The starting design is a 72-residue minibinder whose two helices lie against the transcription factor TFIIB from Cannabaceae, or possibly one domain of it. All structures and binding changes described here are computed predictions, not experimental observations.

Target sequence: MNNRAVKAAQEAFWNAKMLHIGTESYMAAIIYIITQLSDDKKPLKDISVATGVAEETIIDSYRRLYPFVSRIIPKWYSKEEDLKNLRCPRSRAKTEAGIYRSF

Starting binder: NEFAKILKELNEYEAKYNEERMEILREMVIAVLNGFSEKVKKKIRRQFKALMREHRKKMKEFRKKLKKVAAQ

Backbone model:
């Protein structure tokens, strides 16, 4: 499971970069999406603690990635039906956009 | 020519930068899935921040070199 998730995250990050939509701040959001598509779903807090990225920043980054999920997540990792079940979280905070963030 | 030389150096640097980013991403994913300690997570975050700072510095230098050649 860890090896599949690592490979999927790296491909997703590379795919986002090739589409010119990824930044360093999107790493946490990509990790979050990969866990949500797995059998071992991690809560947003676990991603925030591990990456050092605020939960609100992860949510904002996720919202920005959401339209591109089908092109970013490798087809071998998740089916289109599972991607359809991902929800787009509503942003509630007045944070800066999650395009550039320090970890 | 000078333009081509600078662009070649930029591309070589970007390749190295991307390799280092992928390794940090790997470490972050493993840390999340295995629930590693805060000490390990802080080390990974510091490595990532240092890499981002260096990247910004390098890109600023490349932009400055390219502007100088273009002004000639």
């Amino acid at each position: 499971m860890n090896n599949r998730a690592v490979k999927a995250a790296q491909e997703a990050f590379w795919n986002a970069k090739m589409l010119h939509i990824g930044t360093e701040s999107y790493m946490a959001a990509i990790i979050y999406i990969i866990t949500q598509l797995s059998d071992d779903k991690k809560p947003l807090k676990d991603i925030s603690v591990a990456t050092g990225v605020a939960e609100e920043t992860i949510i904002d980054s996720y919202r920005r990635l959401y339209p591109f999920v089908s092109r970013i997540i490798p087809k071998w990792y998740s089916k289109e039906e599972d991607l359809k079940n991902l929800r787009c979280p509503r942003s509630r905070a007045k944070t800066e956009a999650g395009i550039y963030r320090s970890f | 020519n000078e333009f081509a030389k600078i662009l070649k150096e930029l591309n070589e640097y970007e390749a190295k930068y991307n390799e280092e980013r992928m390794e940090i991403l790997r470490e972050m994913v493993i840390a999340v899935l295995n629930g590693f300690s805060e000490k390990v997570k802080k080390k990974i975050r510091r490595q990532f921040k240092a890499l981002m700072r260096e990247h910004r510095k390098k890109m600023k230098e490349f932009r400055k070199k390219l502007k100088k050649v273009a002004a000639q």

Helix 1 makes most of the contacts, laying Met22, Leu25, Met28 and Val29 across a largely nonpolar surface that includes the target's Val6, Phe13, Trp14, Met27 and Ile31. Helix 2 runs past target residues Val49 to Gly52 and reaches the target's Glu24. Each round makes substitutions in the binder and compares the variant with the best design so far, called the reference.

## Round 1: R21D/K42R

The binder's Arg21 rests against the target's Phe13 and Glu24, near the like charge of target Lys17, while binder Lys42 has no lasting contact. Predicted binding by the R21D/K42R variant resembles that of the reference, so neither substitution is kept. Reversing the charge might relieve repulsion, but the variant cannot be placed reliably enough to tell.

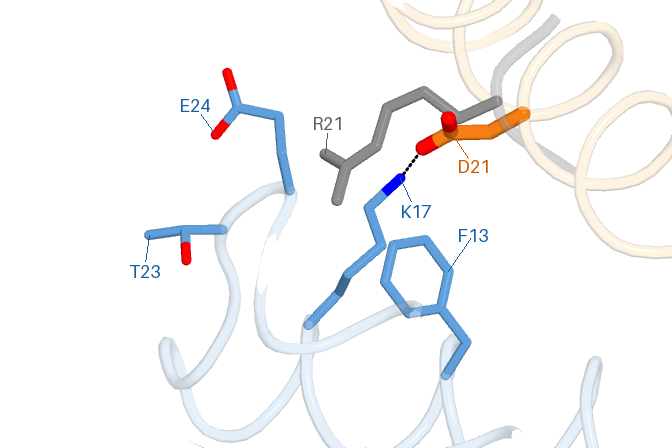
R21D near target Phe13, Lys17 and Glu24, with the old side chain in gray, the new one in orange and target residues in blue. The close-ups each come from a single predicted structure, whose polar contacts are dashed; the text goes by what most predictions agree on, which may be fewer bonds.

## Round 2: F48L/E54K

On helix 2, Phe48 touches the target's Glu24, Met27 and Phe103, and Glu54 makes no regular contact. Relative to the reference, F48L/E54K makes the predicted interaction stronger, and both substitutions carry forward.

Leu48 touches only target Met27, and Lys54 stays free. The binder's Met28 gains target Thr51, and its Arg21 no longer crowds target Lys17. A smaller side chain at 48 may let the helices settle better, although the charge reversal at 54 could also contribute.

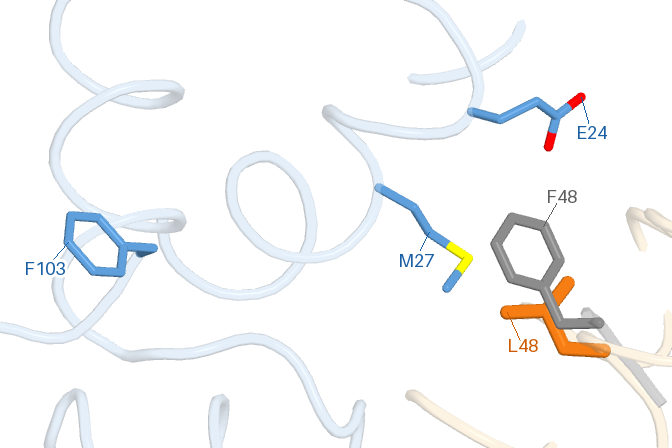
F48L with target Glu24, Met27 and Phe103.

## Round 3: R21D/R45A

The binder's Arg21 now contacts target Phe13 and forms a salt bridge with target Glu24. Its Arg45 hydrogen-bonds to the backbone of target Val49 and lies along Ala50, Thr51 and Gly52. The R21D/R45A variant shows better predicted binding and becomes the reference.

Asp21 forms a salt bridge with target Lys17 and touches Phe13, Met27 and the like-charged Glu24. Ala45 keeps only target Thr51, while binder Leu25 gains target Ala9. The new charge pair looks useful, but R21D brought no gain in round 1, so it may depend on the smaller residues at 45 and 48.

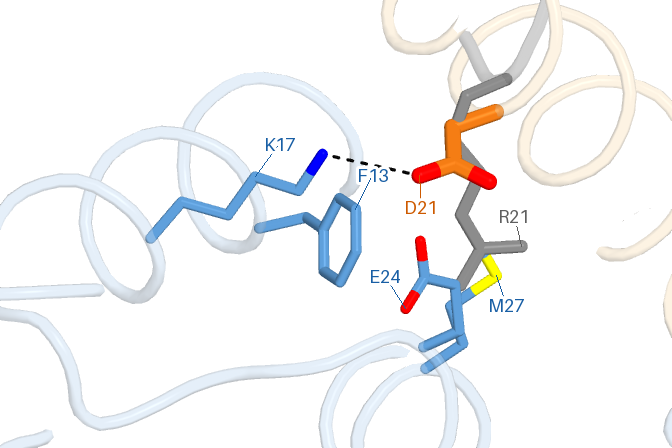
R21D among target Phe13, Lys17, Glu24 and Met27.

## Round 4: L33Y

Leu33, near the end of helix 1, leans on the target's Asn2. With L33Y, predicted affinity falls far below the reference, and leucine stays. The variant has no dependable placement, but a rigid aromatic ring is plausibly too bulky for this spot.

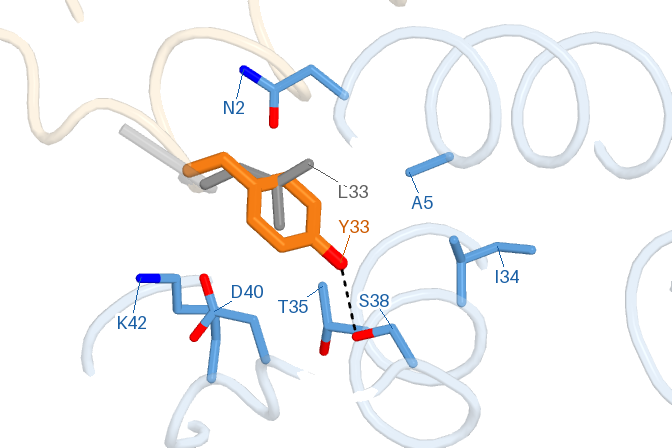
L33Y with target Asn2, Ala5, Thr35 and Lys42.

## Round 5: M22E/V32I/L33N/L48H

The binder's Met22 covers target Gln10, Phe13 and Trp14, with a backbone hydrogen bond to Gln10. Val32 meets target Lys42 and Ile47, Leu33 meets target Asn2, and Leu48 meets target Met27. Predicted binding by this variant trails the reference by a wide margin, and it is dropped.

No clear binding mode emerges. Three nonpolar contact residues become polar or charged together, which probably makes them costly to bury, but no single substitution can be blamed.

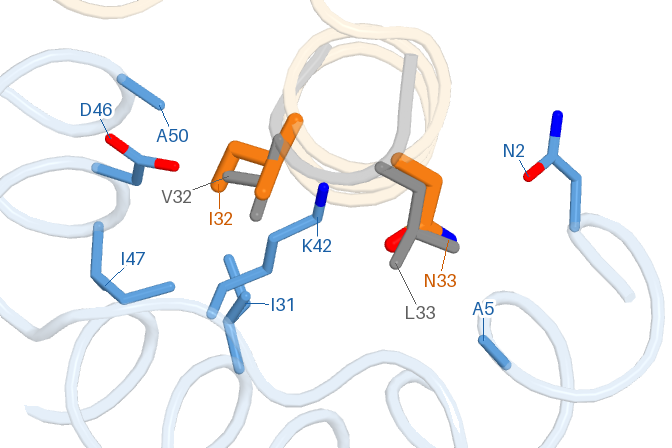
V32I and L33N, laid onto the earlier design's pose, near target Asn2, Ile31, Lys42 and Ile47.

## Round 6: I30A

The binder's Ile30 has one partner, the target's Val6. Relative to the reference, I30A makes the predicted interaction much weaker, so isoleucine remains. The variant's position is uncertain. Alanine is likely too short to cover target Val6, which suggests that even a small hydrophobic contact can matter greatly.

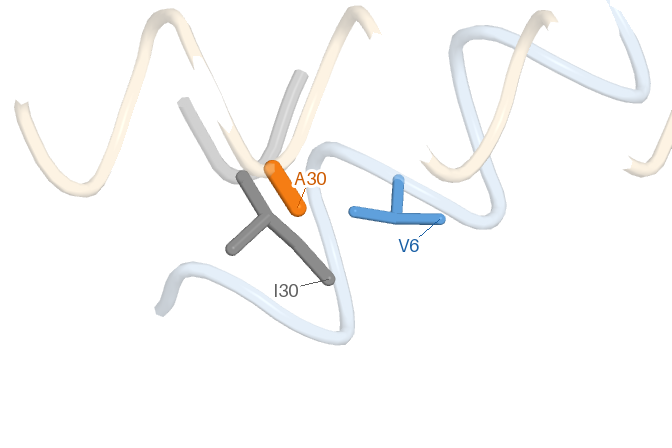
I30A beside target Val6.

## Round 7: M28A

The binder's Met28 sits against the target's Ile31 and Thr51. The M28A variant shows better computed binding and takes over as the reference.

Ala28 only grazes target Ile31, but other binder residues gain contacts: Val32 with target Asp46, Leu33 with target Thr35, and Ala45 with target Ala50 through a hydrogen bond between backbones. Binder Tyr17 loses its hold on target Glu24, and Asp21 escapes that residue's like charge. Methionine may have been propping the surfaces apart, so that removing bulk lets its neighbors fit more closely.

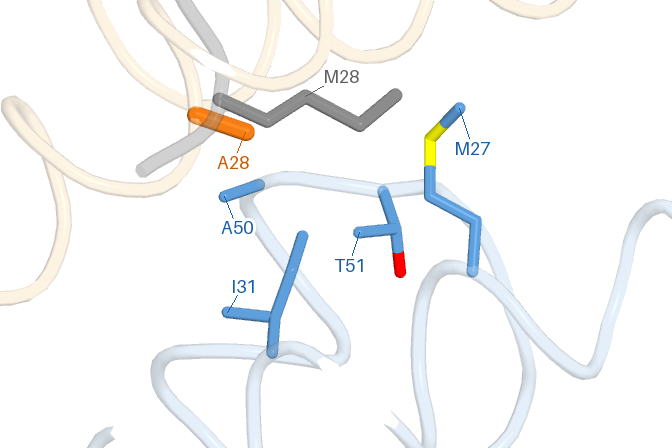
M28A with target Met27, Ile31, Ala50 and Thr51.

## Round 8: F3Y/K43S

Neither Phe3 on helix 1 nor Lys43 on helix 2 consistently touches the target. The predicted affinity of F3Y/K43S is about level with the reference, which stays in place. Tyr3 and Ser43 also remain clear of the target, which probably explains the tolerance.

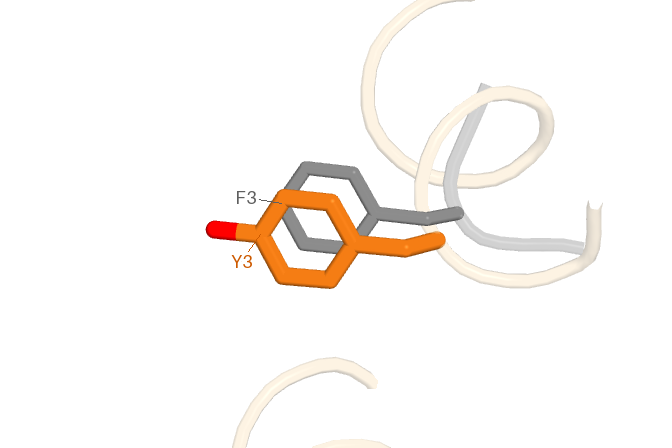
F3Y, with no target residue close enough to draw.

## Round 9: E2L

The binder's Glu2, at the start of helix 1, has no regular partner on the target. Predicted binding by the E2L variant falls far short of the reference, and glutamate is retained. The variant cannot be positioned with confidence, and the contacts do not explain the loss.

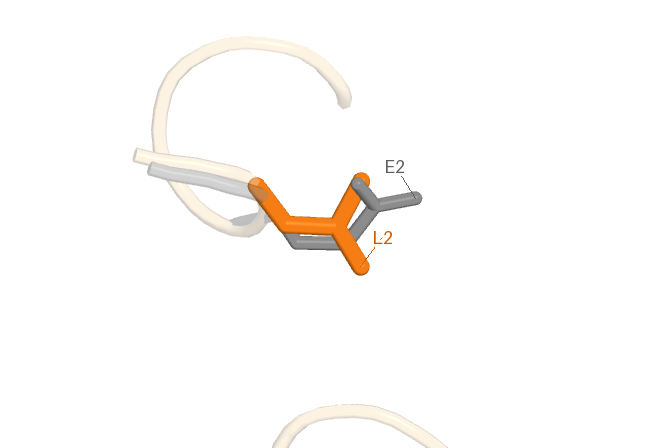
E2L, laid onto the earlier design's pose, with no target residue close enough to draw.

## Round 10: M22R/V29T

The binder's Met22 lies over target Gln10, Phe13 and Trp14, and its Val29 nestles among target Ala5, Val6 and Ile31. Relative to the reference, M22R/V29T makes the modelled interaction much weaker, and the pair is discarded.

The resulting pose is unreliable. Arginine brings a charge to an aromatic patch, and threonine puts a hydroxyl among nonpolar side chains. Either could be responsible, though both variants with a charge at 22 fare badly.

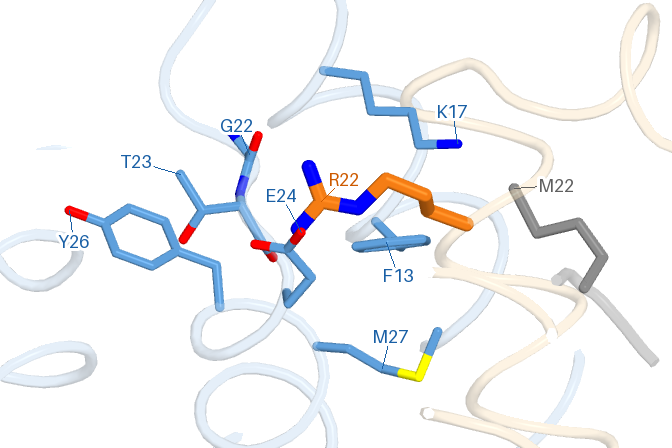
M22R, laid onto the earlier design's pose, near target Phe13, Lys17, Glu24 and Met27.

## Round 11: E38D/K41M

On helix 2, Glu38 brushes the target's Val49, while Lys41 forms a salt bridge with target Asp46 and rests on Val49 and Ala50. The E38D/K41M variant shows far poorer predicted binding and is set aside. Methionine cannot keep the salt bridge, but with two substitutions and no trustworthy pose, the cause remains open.

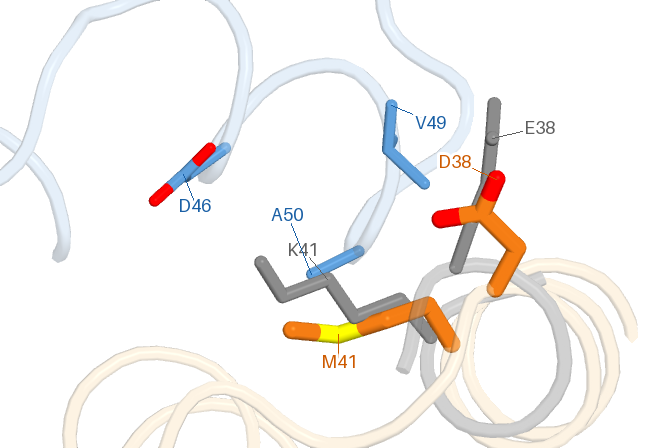
E38D and K41M near target Asp46, Val49 and Ala50.

## Round 12: V29F/K41N

The binder's Val29 occupies the space between target Ala5, Val6 and Ile31, and its Lys41 pairs with target Asp46. Predicted affinity drops steeply with V29F/K41N, leaving the reference unchanged.

No convincing arrangement is found. Phenylalanine may overfill the site, and the short, polar asparagine may fail to cover target Val49 and Ala50 as lysine does.

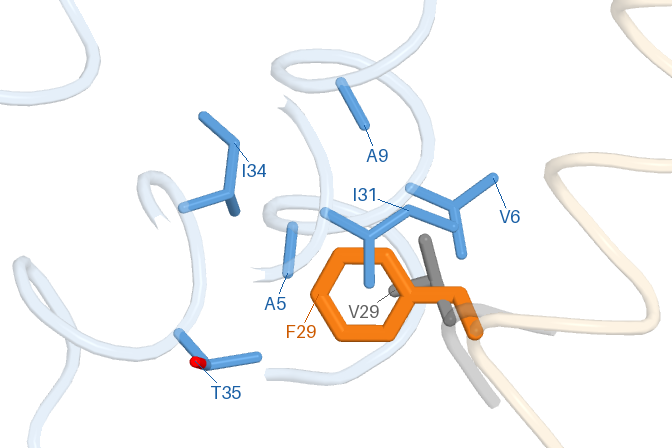
V29F among target Ala5, Val6, Ala9 and Ile31.

## Round 13: V29L/K41M

The same two binder residues change: Val29, beside target Ala5, Val6 and Ile31, and Lys41, beside target Asp46, Val49 and Ala50. Predicted binding by the V29L/K41M variant is similar to that of the reference, so it is not adopted.

Leu29 keeps all of valine's partners, and Met41 retains target Val49 and Ala50 without the salt bridge. Binder Leu33 loses target Thr35. Position 29 apparently accepts a slightly larger aliphatic residue, and the bridge at 41 seems dispensable here, so its loss alone is unlikely to explain round 11.

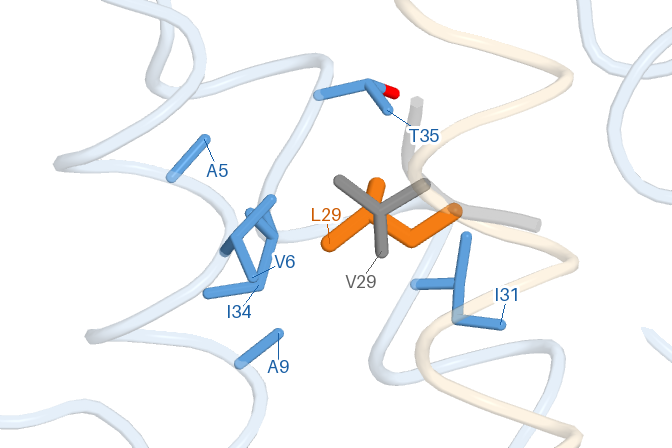
V29L among target Ala5, Val6, Ala9 and Ile31.

## Round 14: L25I/I44D

The binder's Leu25 is surrounded by target Ala9, Gln10, Phe13, Met27 and Ile31, whereas its Ile44 just reaches target Ala50. Relative to the reference, L25I/I44D makes the predicted interaction far weaker, and neither substitution is kept.

The model gives no firm placement. Isoleucine branches closer to the backbone than leucine and may fit this pocket poorly, while aspartate at 44 introduces a charge and tends to destabilize helices.

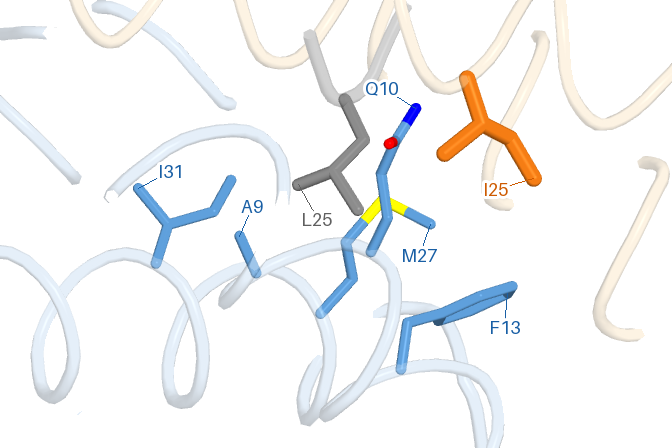
L25I with target Ala9, Gln10, Phe13, Met27 and Ile31.

## Round 15: L25G/K41M

The binder's Leu25 fills the pocket around target Phe13, Met27 and Ile31, and its Lys41 bridges to target Asp46. The L25G/K41M variant shows much poorer computed binding and is not carried forward.

Gly25 scarcely reaches target Phe13 and Met27, while Met41 still rests on target Val49 and Ala50. Helix 1 contacts rearrange, with binder Met22 losing its hydrogen bond to target Gln10 and Val29 trading target Ala5 for Ala9. Since K41M was tolerated in round 13, glycine is the likelier cause, emptying the pocket and perhaps loosening the helix.

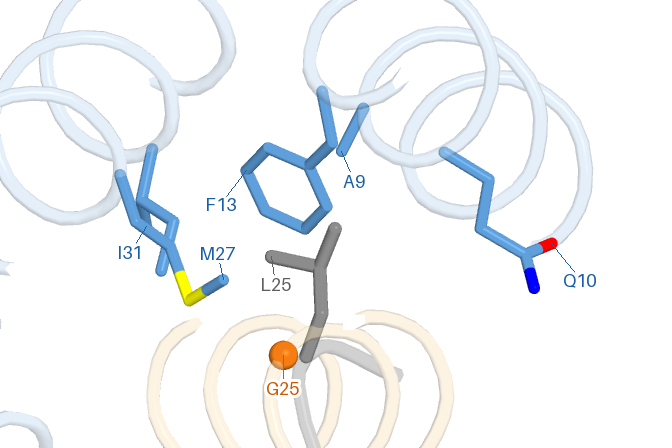
L25G with target Ala9, Gln10, Phe13, Met27 and Ile31.

## Round 16: A28L/I44V

The binder's Ala28 and Ile44 make only glancing contacts, with target Ile31 and Ala50 respectively. Predicted affinity declines sharply with A28L/I44V, so the reference holds. The pose is unresolved. Renewed crowding at 28 would agree with round 7, although the shorter residue at 44 may share the blame.

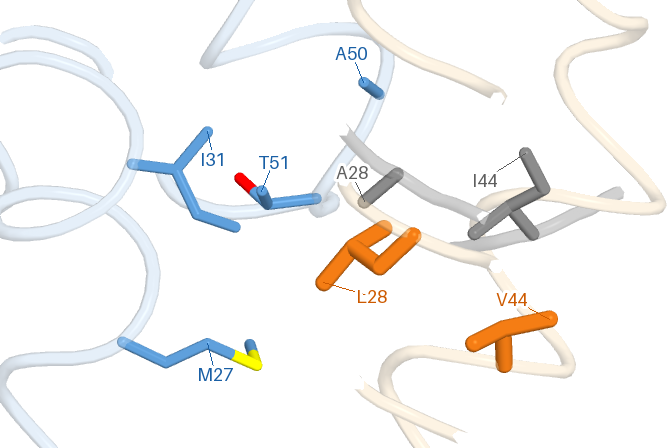
A28L and I44V near target Met27, Ile31, Ala50 and Thr51.

## Round 17: V32E/K41E

The binder's Val32 touches target Lys42, Asp46 and Ile47, and its Lys41 pairs with that same Asp46. Predicted binding by the V32E/K41E variant lags far behind the reference, and it is dropped.

The variant settles into no reliable position. Both glutamates would sit near target Asp46, so repulsion is a reasonable inference, along with the loss of valine's nonpolar contact.

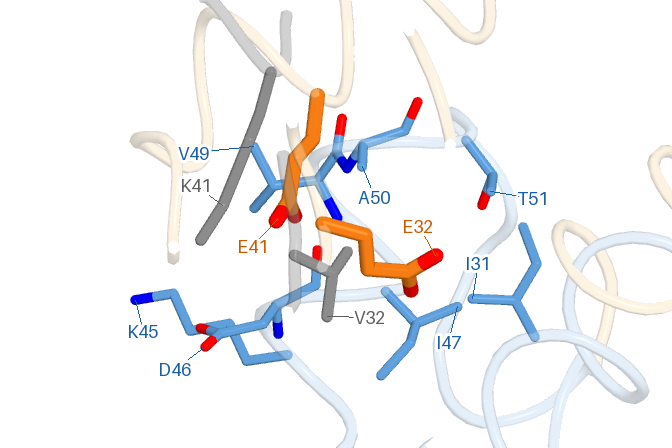
V32E and K41E, laid onto the earlier design's pose, near target Asp46, Ile47, Val49 and Ala50.

## Round 18: R26Y/A45R

The binder's Arg26 lies against target Val6. Its Ala45 touches target Thr51 and shares a backbone hydrogen bond with target Ala50. Relative to the reference, R26Y/A45R makes the expected interaction much weaker, so both residues stay as they are.

The docking is uncertain. Arginine was accommodated at 45 in the starting design, but it may obstruct the closer backbone approach present since round 7. The tyrosine's effect cannot be separated from this.

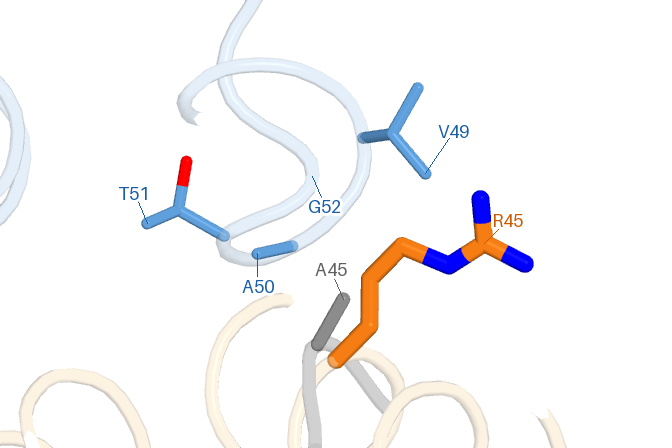
A45R beside target Val49, Ala50, Thr51 and Gly52.

## Round 19: I6T/Y17F/E38D/K42R

The binder's Ile6 has no persistent contact, and its Tyr17 skims target Lys17. On helix 2, Glu38 lightly touches target Val49 and Lys42 rests against it. The I6T/Y17F/E38D/K42R variant shows better predicted binding and becomes the reference.

Thr6 stays free, and Phe17 still only skims target Lys17. Asp38 sits more firmly on target Val49 as Arg42 eases away, and binder Asp21 loses target Phe13. These small shifts do not clearly explain the gain. E38D also appeared in round 11, so its effect may depend on the accompanying residues.

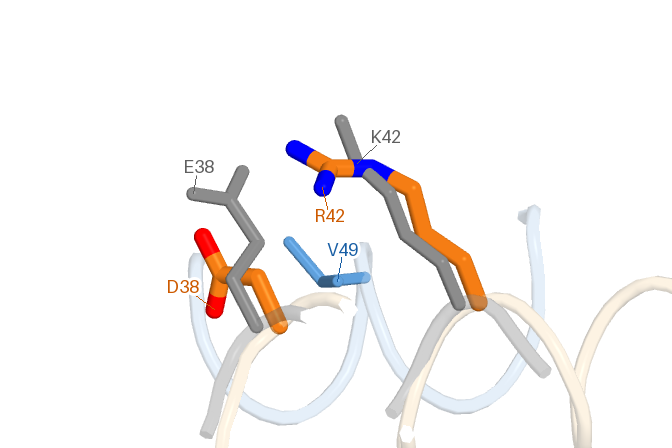
E38D and K42R next to target Val49.

## What the predictions favor

The best design overall comes from round 19 and combines I6T, Y17F, R21D, M28A, E38D, K42R, R45A, F48L and E54K. It is predicted to bind far better than the start, with a confidently modelled interface.

Final binder: NEFAKTLKELNEYEAKFNEEDMEILREAVIAVLNGFSDKVKRKIARQLKALMRKHRKKMKEFRKKLKKVAAQ

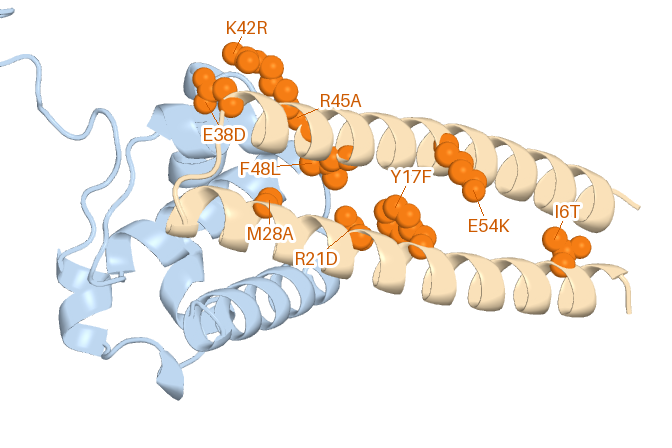
The whole final complex, with the target in pale blue, the binder in pale orange and side chains that differ from the start as orange spheres.

The predictions favor a nonpolar face on helix 1. That means methionine at 22 over target Phe13 and Trp14, leucine at 25 between target Phe13, Met27 and Ile31, and valine or leucine at 29. Ile30 covers target Val6, while Val32 and Leu33 extend the face toward target Ile47 and Thr35. Small residues are favored where the chains come close: alanine at 28, which has the most direct support, and probably alanine at 45. Leucine appears sufficient at 48.

Polar contacts frame this core. Binder Asp21, Lys41 and Arg56 pair with target Lys17, Asp46 and Glu24 respectively, and binder Asn18 and Asn34 hydrogen-bond to target Lys17 and Asn2. Position 41 can also take methionine, at least alongside Leu29.

The predictions disfavor shrinking 25 or 30 and putting tyrosine at 33. Evidence from combined substitutions also argues against charge at 22, bulk at 28, an aromatic ring at 29 and acidic residues facing target Asp46.